Target, small ribosomal subunit protein bS6 from Spirochaetota: MTKYEMMIVFDEDELAFDQCKEFLYTTLKNSDVKITEEKDMGMKDLAYEINRKKRGHYYLLNIEADSKKLLDVQKLFKISKCVLRYINLNAEE

Starting nanobody (VHH): QVQLQESGGGLVQPGGSLRLSCAASGTRLGLNYIGWYRQAPGKERELVASILVFAPPEYAESVEGRFTISRDNVKNTLYLQMNSLKPEDTAMYYCRDEFFDSWGQGTQVTVSS

Predicted structure:
């Protein structure tokens, strides 16, 4: 189990925020990811446009995860209509 | 354990420039949501500038157009470029990891003629 800092930017135009959060929690739970802290940052501008979107809902998490299982989570993020952008930074390096 | 360490402060004349640096030591943390604060003698700490990853930087109105916040993910370092410095910019400058609520030790900036 390794500690990561995760940032996710949700696309609320595609699905409501509550649905995007449910997707996030279910996806993390199914991969045995432990959330240790989280912060809802709200709607904010993007520094540059993504998929013709200028804003997104930012959600910041600290997690503990197995690195291989976290790769599975990231694959699901890549195909989800909820997720505009994400980044996972190893917090132990 | 993350420790933040500021550097680059000093004495400068009005109109001058300084570049502050903030480095994280230990584990890699805090560059997703991180900022600069300052505290002048007898005053409360105030936000100067902040970065949230993927978002445009935010600035206090008193420094907008004069200060530029940036970061280098390779060096794990946060910067504050301060141009057109004024005596009212005199303060102890701190970097802060906004998510973990962690502060550096501070670096003094003094602007006087």
């Amino acid at each position: 189990m390794t500690k990561y800092e995760m940032m996710i930017v949700f696309d609320e135009d595609e699905l409501a925020f509550d649905q995007c959060k449910e997707f996030l929690y279910t996806t993390l739970k199914n991969s045995d990811v432990k959330i240790t802290e989280e912060k809802d940052m709200g709607m904010k501008d993007l520094a540059y446009e993504i998929n013709r979107k200028k804003r997104g809902h930012y959600y910041l998490l600290n997690i503990e995860a197995d690195s291989k299982k976290l790769l599975d989570v990231q694959k699901l993020f890549k195909i989800s209509k909820c997720v505009l952008r994400y980044i996972n930074l190893n917090a132990e390096e | 354990q993350v420790q933040l360490q500021e550097s680059g402060g000093g004495l400068v004349q009005p109109g001058g420039s300084l570049r502050l640096s903030c480095a994280a030591s230990g584990t890699r943390l805090g560059l997703n949501y991180i900022g600069w604060y300052r505290q002048a003698p007898g005053k409360e700490r105030e936000l100067v500038a902040s970065i949230l990853v993927f978002a445009p930087p935010e600035y206090a109105e008193s420094v907008e157009g004069r200060f530029t916040i940036s970061r280098d993910n390779v060096k794990n370092t946060l910067y504050l470029q301060m141009n057109s410095l004024k005596p009212e910019d005199t303060a102890m400058y701190y970097c802060r990891d906004e998510f973990f609520d962690s502060w550096g030790q501070g670096t003094q900036v003094t602007v006087s003629s």

The site lies on the target's strands and an adjoining loop, Leu46 to Tyr48. Nonpolar side chains, including Met7, Val9, Met41, Leu60, Ile87 and Leu89, sit alongside Tyr58 and the charged Glu5, Glu37, Lys39, Lys44, Asp45 and Arg85. The starting nanobody places CDR1 near Glu5 and CDR2 across Tyr58 and the loop, while CDR3 reaches toward Glu37 and Lys39.

All structures, and every gain, loss or tie described here, come from computation rather than measurement. Each variant is compared with the parent sequence, the best design up to that point. Mutations are always in the nanobody, and numbering runs sequentially along each chain instead of following an antibody scheme.

## Variant 1: position 28

R28Y ranks lower than the starting sequence. In CDR1, Arg28 only grazes the target's C-terminal residues Leu89, Asn90, Ala91 and Glu93. With tyrosine, the complex has no reliable predicted arrangement. Losing a positive charge near an acidic tail may matter, but such light contacts do not establish a cause.

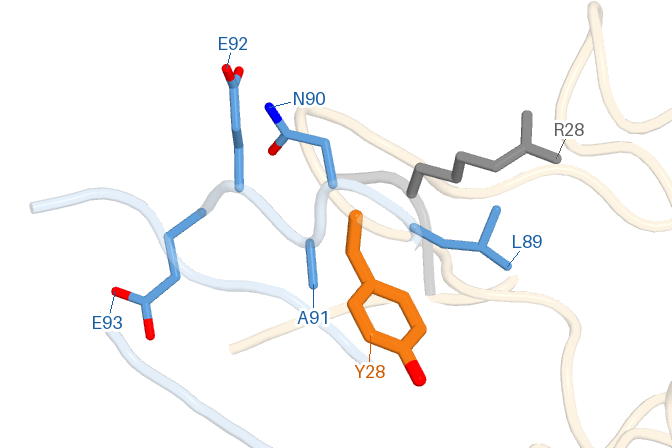
R28Y beside target residues Leu89 to Glu93, with the old side chain in gray, the new one in orange and the target's residues in blue. Dashes in these pictures mark polar contacts in a single prediction; the text follows the consensus of the predictions, so the two can differ.

## Variant 2: positions 27 and 32

T27D+N32R ranks about level with the parent sequence, which is retained. In CDR1, Arg32 turns the hydrogen bond from Asn32 to the target's Glu5 into a salt bridge. Asp27 gives up the hydrogen bond from Thr27 to the backbone of the target's Ala91 and only brushes that residue. The gain and loss may offset each other.

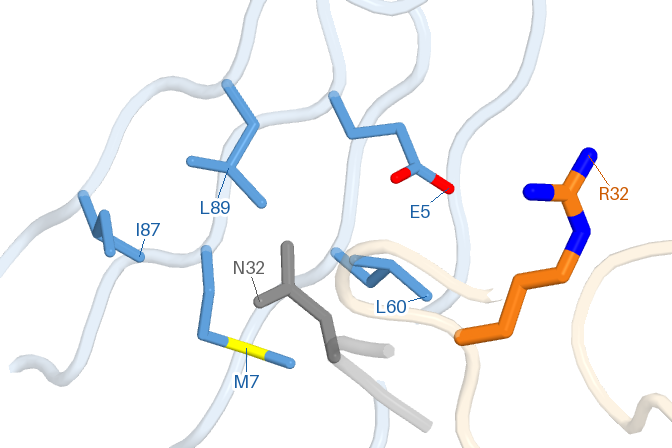
N32R near the target's Glu5, Met7 and Leu60.

## Variant 3: positions 27, 30 and 32

T27D+G30E+N32R ranks higher and becomes the parent sequence. Arg32 again pairs with the target's Glu5, while Asp27 has no lasting contact. Gly30 hardly reached Glu5, but Glu30 rests against the target's Leu89. G30E is the only difference from variant 2, so it accounts for the improvement in this background. Its methylene groups probably cover part of Leu89, a surface that glycine has no side chain to reach.

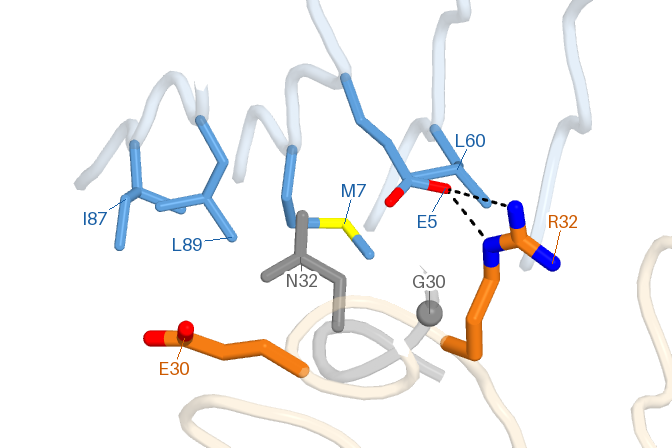
N32R and G30E with the target's Glu5, Ile87 and Leu89.

## Variant 4: position 57

P57I leaves the ranking essentially unchanged and is not kept. Neither proline nor isoleucine at this CDR2 position makes a persistent contact with the target, consistent with a tolerant position outside the interface.

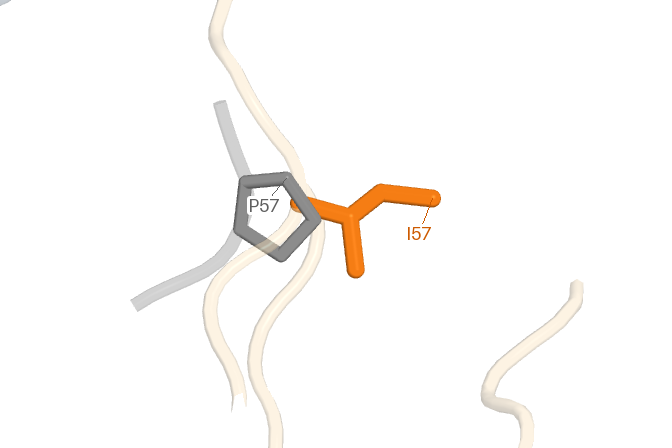
P57I, with no target residue near enough to be drawn.

## Variant 5: position 33

With Y33L, the design ranks higher, and the mutation is carried forward. Tyr33 and Leu33 in CDR1 both lie against the target's Met41. A smaller aliphatic side chain may fit more easily beside the methionine, but the contact partner is the same and does not itself explain the gain.

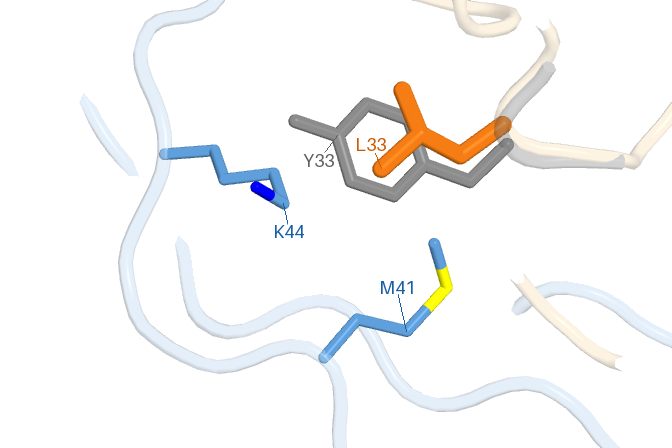
Y33L beside the target's Met41 and Lys44.

## Variant 6: positions 31 and 52

L31Y+L52E ranks far lower. In the parent sequence, Leu31 of CDR1 covers the target's Glu5, Met6, Leu60, Ile87 and Leu89, and Leu52 of CDR2 lies against its Met41, Lys44 and Tyr58. The variant cannot be placed on the target with confidence. A bulky phenol and a carboxylate could each disturb these largely nonpolar contacts, and their effects are not separated here.

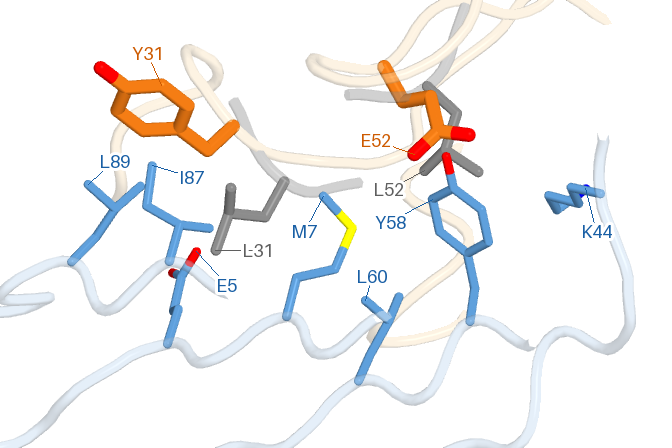
L31Y and L52E among the target's Lys44, Tyr58, Leu60, Ile87 and Leu89.

## Variant 7: position 32

R32I drops the design to a much lower rank. The salt bridge to the target's Glu5 disappears. Ile32 instead forms a backbone hydrogen bond with Glu5 and settles among the target's Met6, Met7, Leu60, Ile87 and Leu89, while the nanobody's Leu31 loses Glu5, Met6 and Ile87. Isoleucine thus appears to displace its neighbor from the nonpolar patch. A new salt bridge between the nanobody's Glu58 and the target's Lys44 does not compensate.

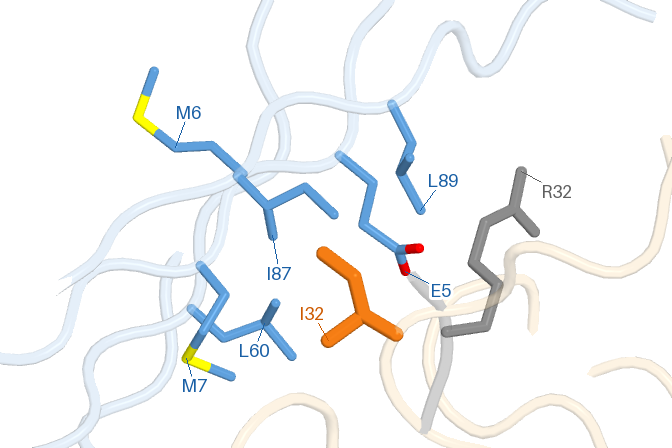
R32I with the target's Glu5, Met7, Leu60 and Ile87, the old binder superimposed on the new pose.

## Variant 8: positions 53 and 55

V53P+A55L also ranks far lower. In CDR2, Pro53 keeps the contact of Val53 with the target's Met7 and adds Ile87 and a backbone hydrogen bond to Tyr58. Leu55 extends beyond Tyr58, the partner of Ala55, to the target's Lys44 and Leu46. However, the nanobody shifts, pulling its Glu30 off Leu89 and its Leu31 off Glu5 and Met6. The local gains seem to come at the expense of CDR1.

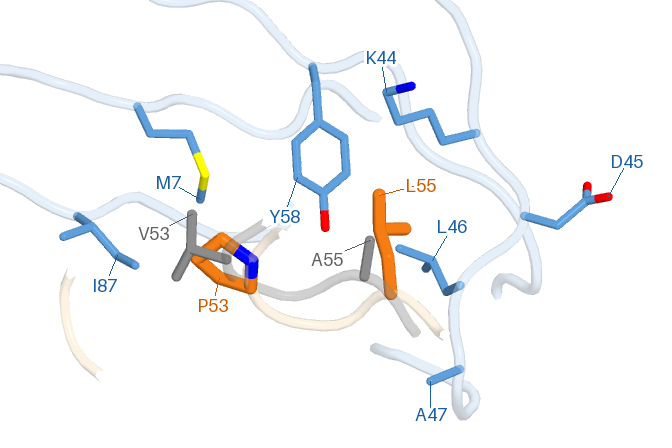
A55L and V53P near the target's Met7, Lys44, Leu46 and Tyr58.

## Variant 9: positions 32, 54 and 100

A much lower rank follows R32N+F54G+F100Y, for which no dependable pose emerges. The mutations remove the arginine paired with the target's Glu5 and the CDR2 ring that contacts its Met7, Val9, Tyr58, Arg85, Tyr86 and Ile87. They also add a hydroxyl to Phe100 of CDR3, which lay against the target's Glu37. Losing either the charge pair or the ring is a plausible cause, but no mutation is isolated.

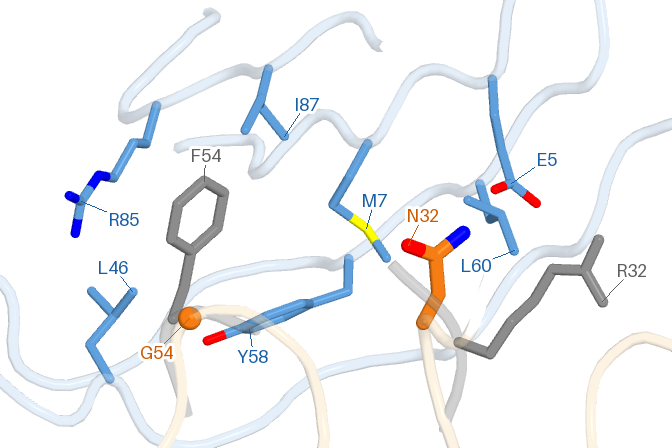
F54G and R32N with the target's Glu5, Tyr58, Arg85 and Ile87, the variant overlaid on the earlier pose.

## Variant 10: positions 33 and 100

L33E+F100W ranks neither clearly higher nor lower, and the parent sequence stays. Glu33 preserves the contact of Leu33 with the target's Met41 and adds a salt bridge to its Lys44. Trp100, like phenylalanine, rests on the target's Glu37, and the nanobody's Glu98 gains a backbone hydrogen bond to Lys39. The extra polar interactions bring no net benefit, perhaps because they replace favorable contacts with water.

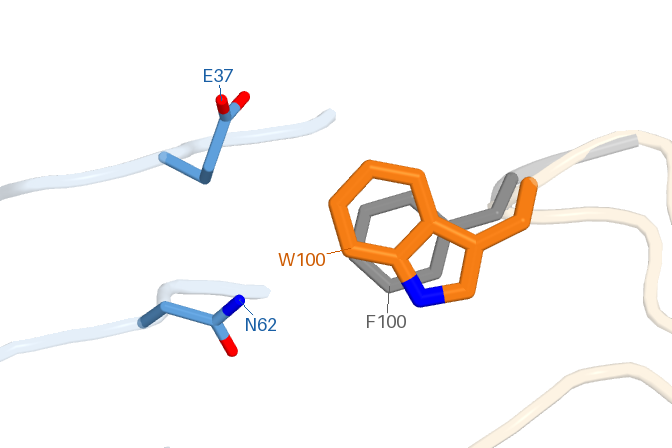
F100W next to the target's Glu37 and Asn62.

## Variant 11: positions 56 and 57

P56V+P57I ranks higher, and both mutations enter the parent sequence. Pro56 lay along the target's Asp45, Leu46 and Ala47. Val56 contacts just Asp45 but forms a backbone-to-backbone hydrogen bond with it, plausibly because valine has the amide hydrogen that proline lacks. The nanobody's Val53 trades the target's Met7 for Ile87 and a backbone hydrogen bond to Tyr58.

Ile57 remains away from the target. P57I alone was neutral in an earlier parent sequence, so P56V is the likelier contributor, although it is not tested alone.

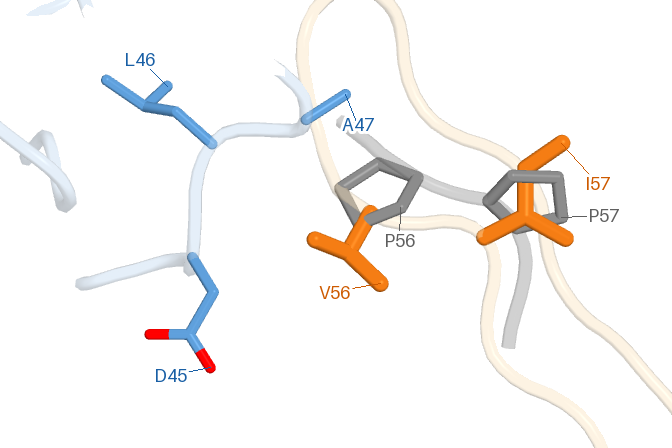
P56V and P57I by the target's Asp45, Leu46 and Ala47.

## Variant 12: position 32

R32N on its own ranks far lower. Asn32 holds no stable contact in place of the salt bridge to the target's Glu5. The nanobody's Glu30, Leu31 and Leu52 also lose Leu89, Leu60 and Met41, respectively. Arginine's length and charge appear to steady the surrounding interface. Its arrival with T27D was neutral in variant 2, so its value may depend on the other mutations present.

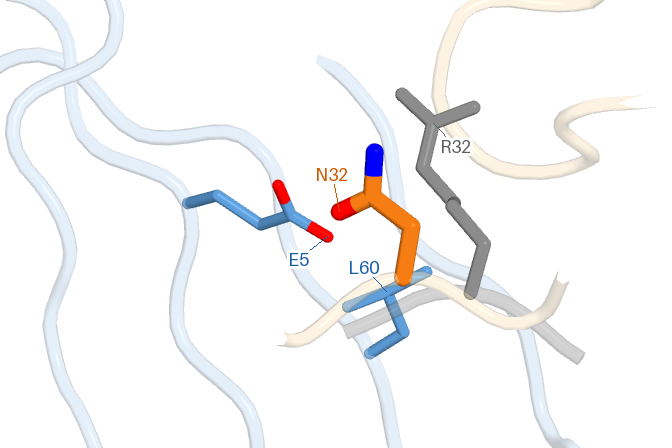
R32N near the target's Glu5 and Leu60.

## Variant 13: positions 31, 52 and 54

L31A+L52I+F54L ranks far below the parent sequence and yields no trustworthy pose. Alanine shortens the side chain that covered the target's Met7, Leu60, Ile87 and Leu89. Isoleucine moves the branch point of the residue against its Met41, Lys44 and Tyr58, and leucine replaces the ring against its Arg85 and Ile87. All three remain nonpolar, suggesting that size and shape matter at one or more of these positions.

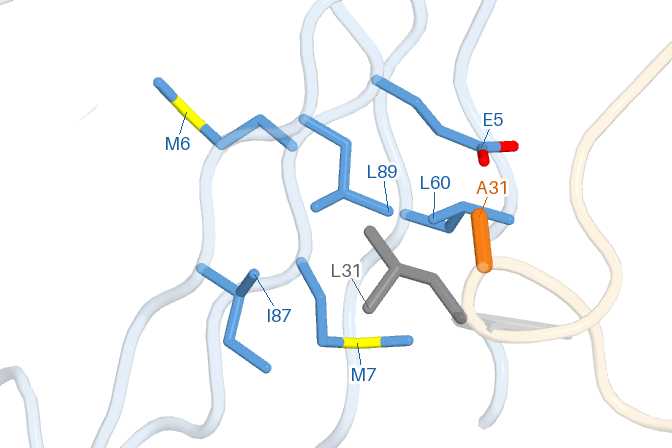
L31A with the target's Met7, Leu60, Ile87 and Leu89, the variant overlaid on the earlier pose.

## Variant 14: position 52

L52Y gives a far lower rank. Tyr52 still meets the target's Met41 and Lys44 but loses the contact that leucine made with Tyr58. The nanobody repositions, with its Glu30 leaving the target's Leu89 and its Leu31 leaving Glu5 and Met7. The ring probably does not fit the space that leucine occupies, and new contacts from the nanobody's Arg32 and Leu33 do not make up the difference.

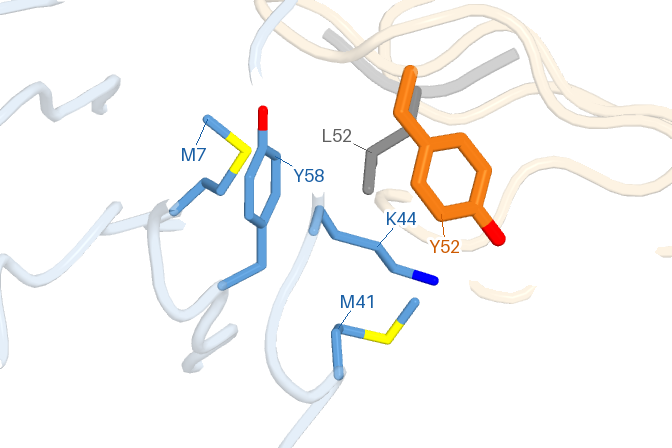
L52Y among the target's Met7, Met41, Lys44 and Tyr58.

## Variant 15: positions 30, 55 and 56

E30S+A55V+V56P ranks much lower. Ser30 only skims the target's Leu89 and Glu5. Val55 lies against its Lys44 and Tyr58 without the backbone hydrogen bond that Ala55 made to Tyr58. Pro56 returns to the target loop but forfeits the backbone bond to Asp45. The nanobody's Arg32 also loses its salt bridge, and its Asp27 approaches the like charge of the target's Glu37. With so many changes, the decline cannot be assigned to one mutation.

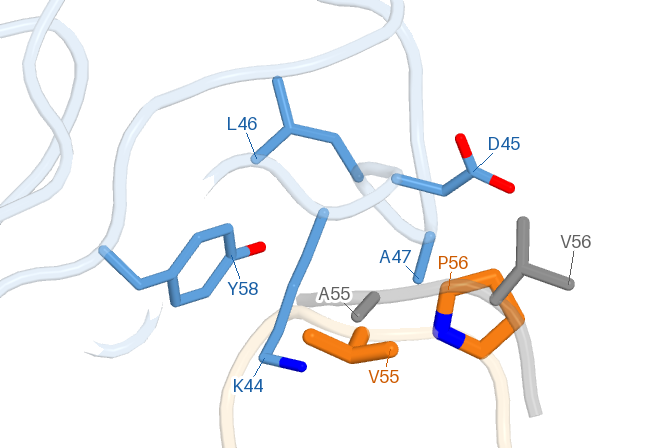
A55V and V56P beside the target's Lys44, Asp45, Leu46, Ala47 and Tyr58.

## Variant 16: position 31

With L31F, the design ranks far lower. Phe31 retains the target's Ile87 and Leu89 but misses Glu5, Met7 and Leu60, all of which leucine reached. The nanobody's Phe100 loses Lys39 and Leu60, and its Asp27 moves near the similarly charged Glu5. A flat, rigid ring appears to fit this patch less well than a branched aliphatic side chain.

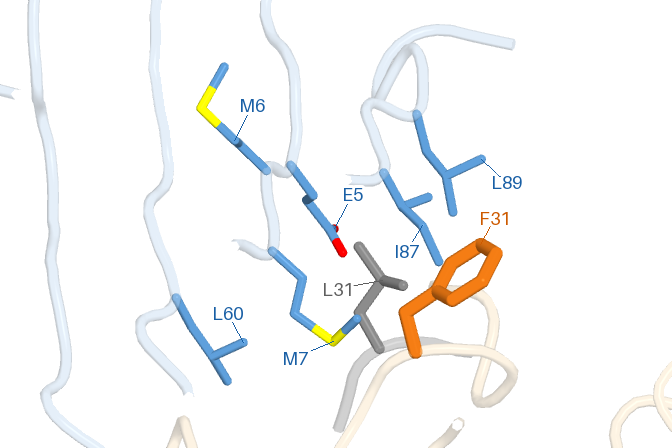
L31F against the target's Glu5, Met7, Leu60, Ile87 and Leu89.

## Variant 17: positions 53, 54 and 56

V53I+F54G+V56P ranks far lower, with its placement on the target left uncertain. In the parent sequence, these three CDR2 residues make backbone hydrogen bonds to the target's Tyr58, Ala47 and Asp45, respectively. The variant enlarges the side chain beside the target's Ile87, removes the neighboring ring and eliminates the amide hydrogen at position 56. Together, these changes probably undermine the fit of the loop.

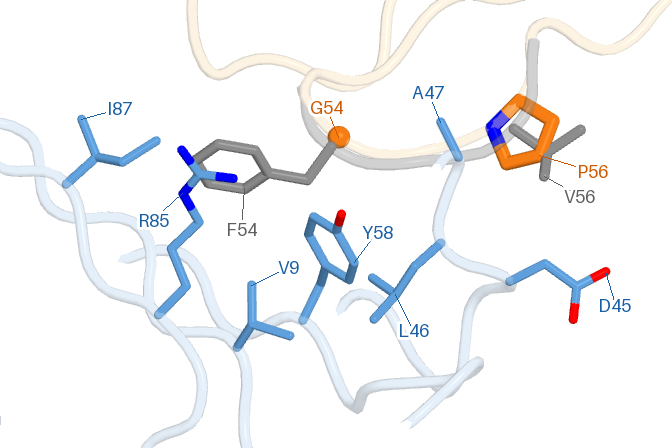
F54G and V56P near the target's Asp45, Ala47, Tyr58, Arg85 and Ile87.

## Variant 18: position 54

F54I alone ranks far lower and produces no convincing pose. Phe54 lies against the target's Arg85 and Ile87 while its backbone bonds to that of Ala47. Isoleucine is nonpolar too, but is shorter and branches next to the backbone. The position therefore seems to need the reach or flat surface of the ring, consistent with the earlier variants carrying glycine or leucine here.

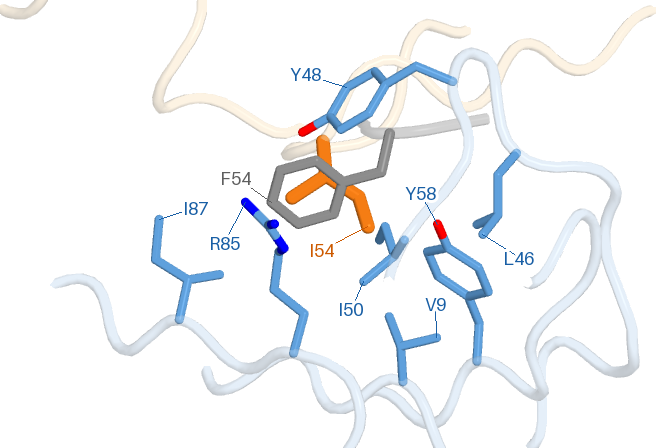
F54I surrounded by the target's Val9, Leu46, Tyr58, Arg85 and Ile87.

## Variant 19: positions 55 and 99

A55T+F99Y ranks much lower, and the predicted arrangement is unreliable. Ala55 made a backbone hydrogen bond to the target's Tyr58, and Phe99 of CDR3 rested on its Met41. Both mutations add bulk and a hydroxyl. Every variant that enlarges position 55 ranks far lower, which hints at limited room, but each also carries other mutations.

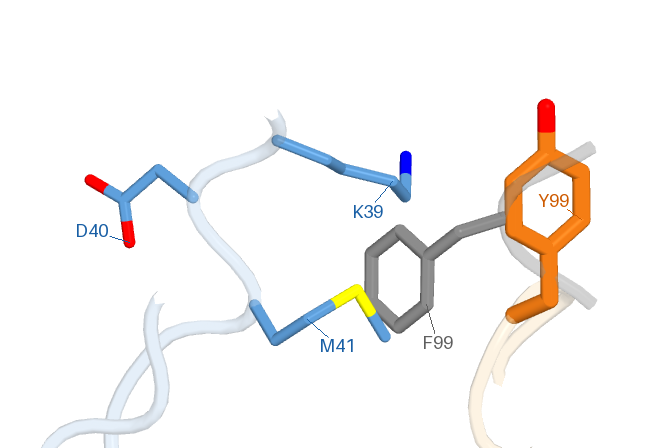
F99Y alongside the target's Lys39, Asp40 and Met41.

## What the target favors

The best design is variant 11, which carries T27D+G30E+N32R+Y33L+P56V+P57I. It ranks far higher than the starting nanobody, and its interface is predicted with confidence.

Its sequence: QVQLQESGGGLVQPGGSLRLSCAASGDRLELRLIGWYRQAPGKERELVASILVFAVIEYAESVEGRFTISRDNVKNTLYLQMNSLKPEDTAMYYCRDEFFDSWGQGTQVTVSS

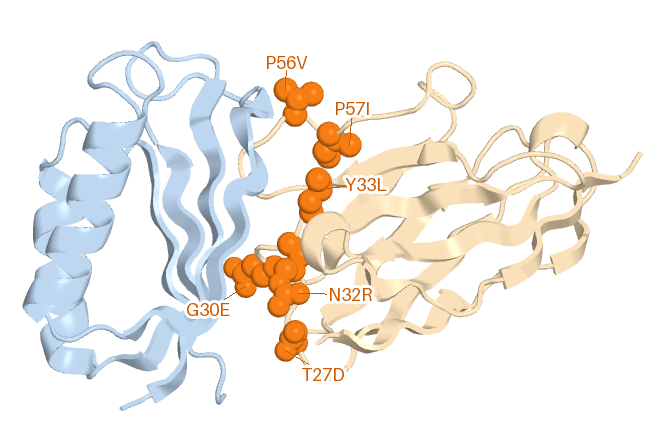
The whole final complex, with the target in pale blue, the binder in pale orange and the side chains that differ from the start as orange spheres.

In CDR1, the predictions favor leucine at position 31 on the target's Met7, Leu60, Ile87 and Leu89 patch. It is flanked by arginine at 32, paired with the target's Glu5, and by glutamate at 30, long enough to reach Leu89. Leucine is preferred to tyrosine at 33, although it is not among the final interface contacts.

In CDR2, they favor leucine at 52 against the target's Met41, Lys44 and Tyr58, and phenylalanine at 54 against its Arg85 and Ile87. Backbone hydrogen bonds from positions 53 to 56 secure the loop to the target's Tyr58, Ala47 and Asp45, with valine at 53, alanine at 55 and valine rather than proline at 56. In CDR3, Phe99 covers the target's Met41, and Phe100 its Lys39 and Leu60, though neither is tested alone.

The predictions disfavor aromatic rings at 31 or 52, isoleucine at 54, asparagine or isoleucine in place of Arg32, tyrosine at 28 and, less certainly, added bulk at 55. New contacts are not expected to strengthen binding when they pull CDR1 out of position.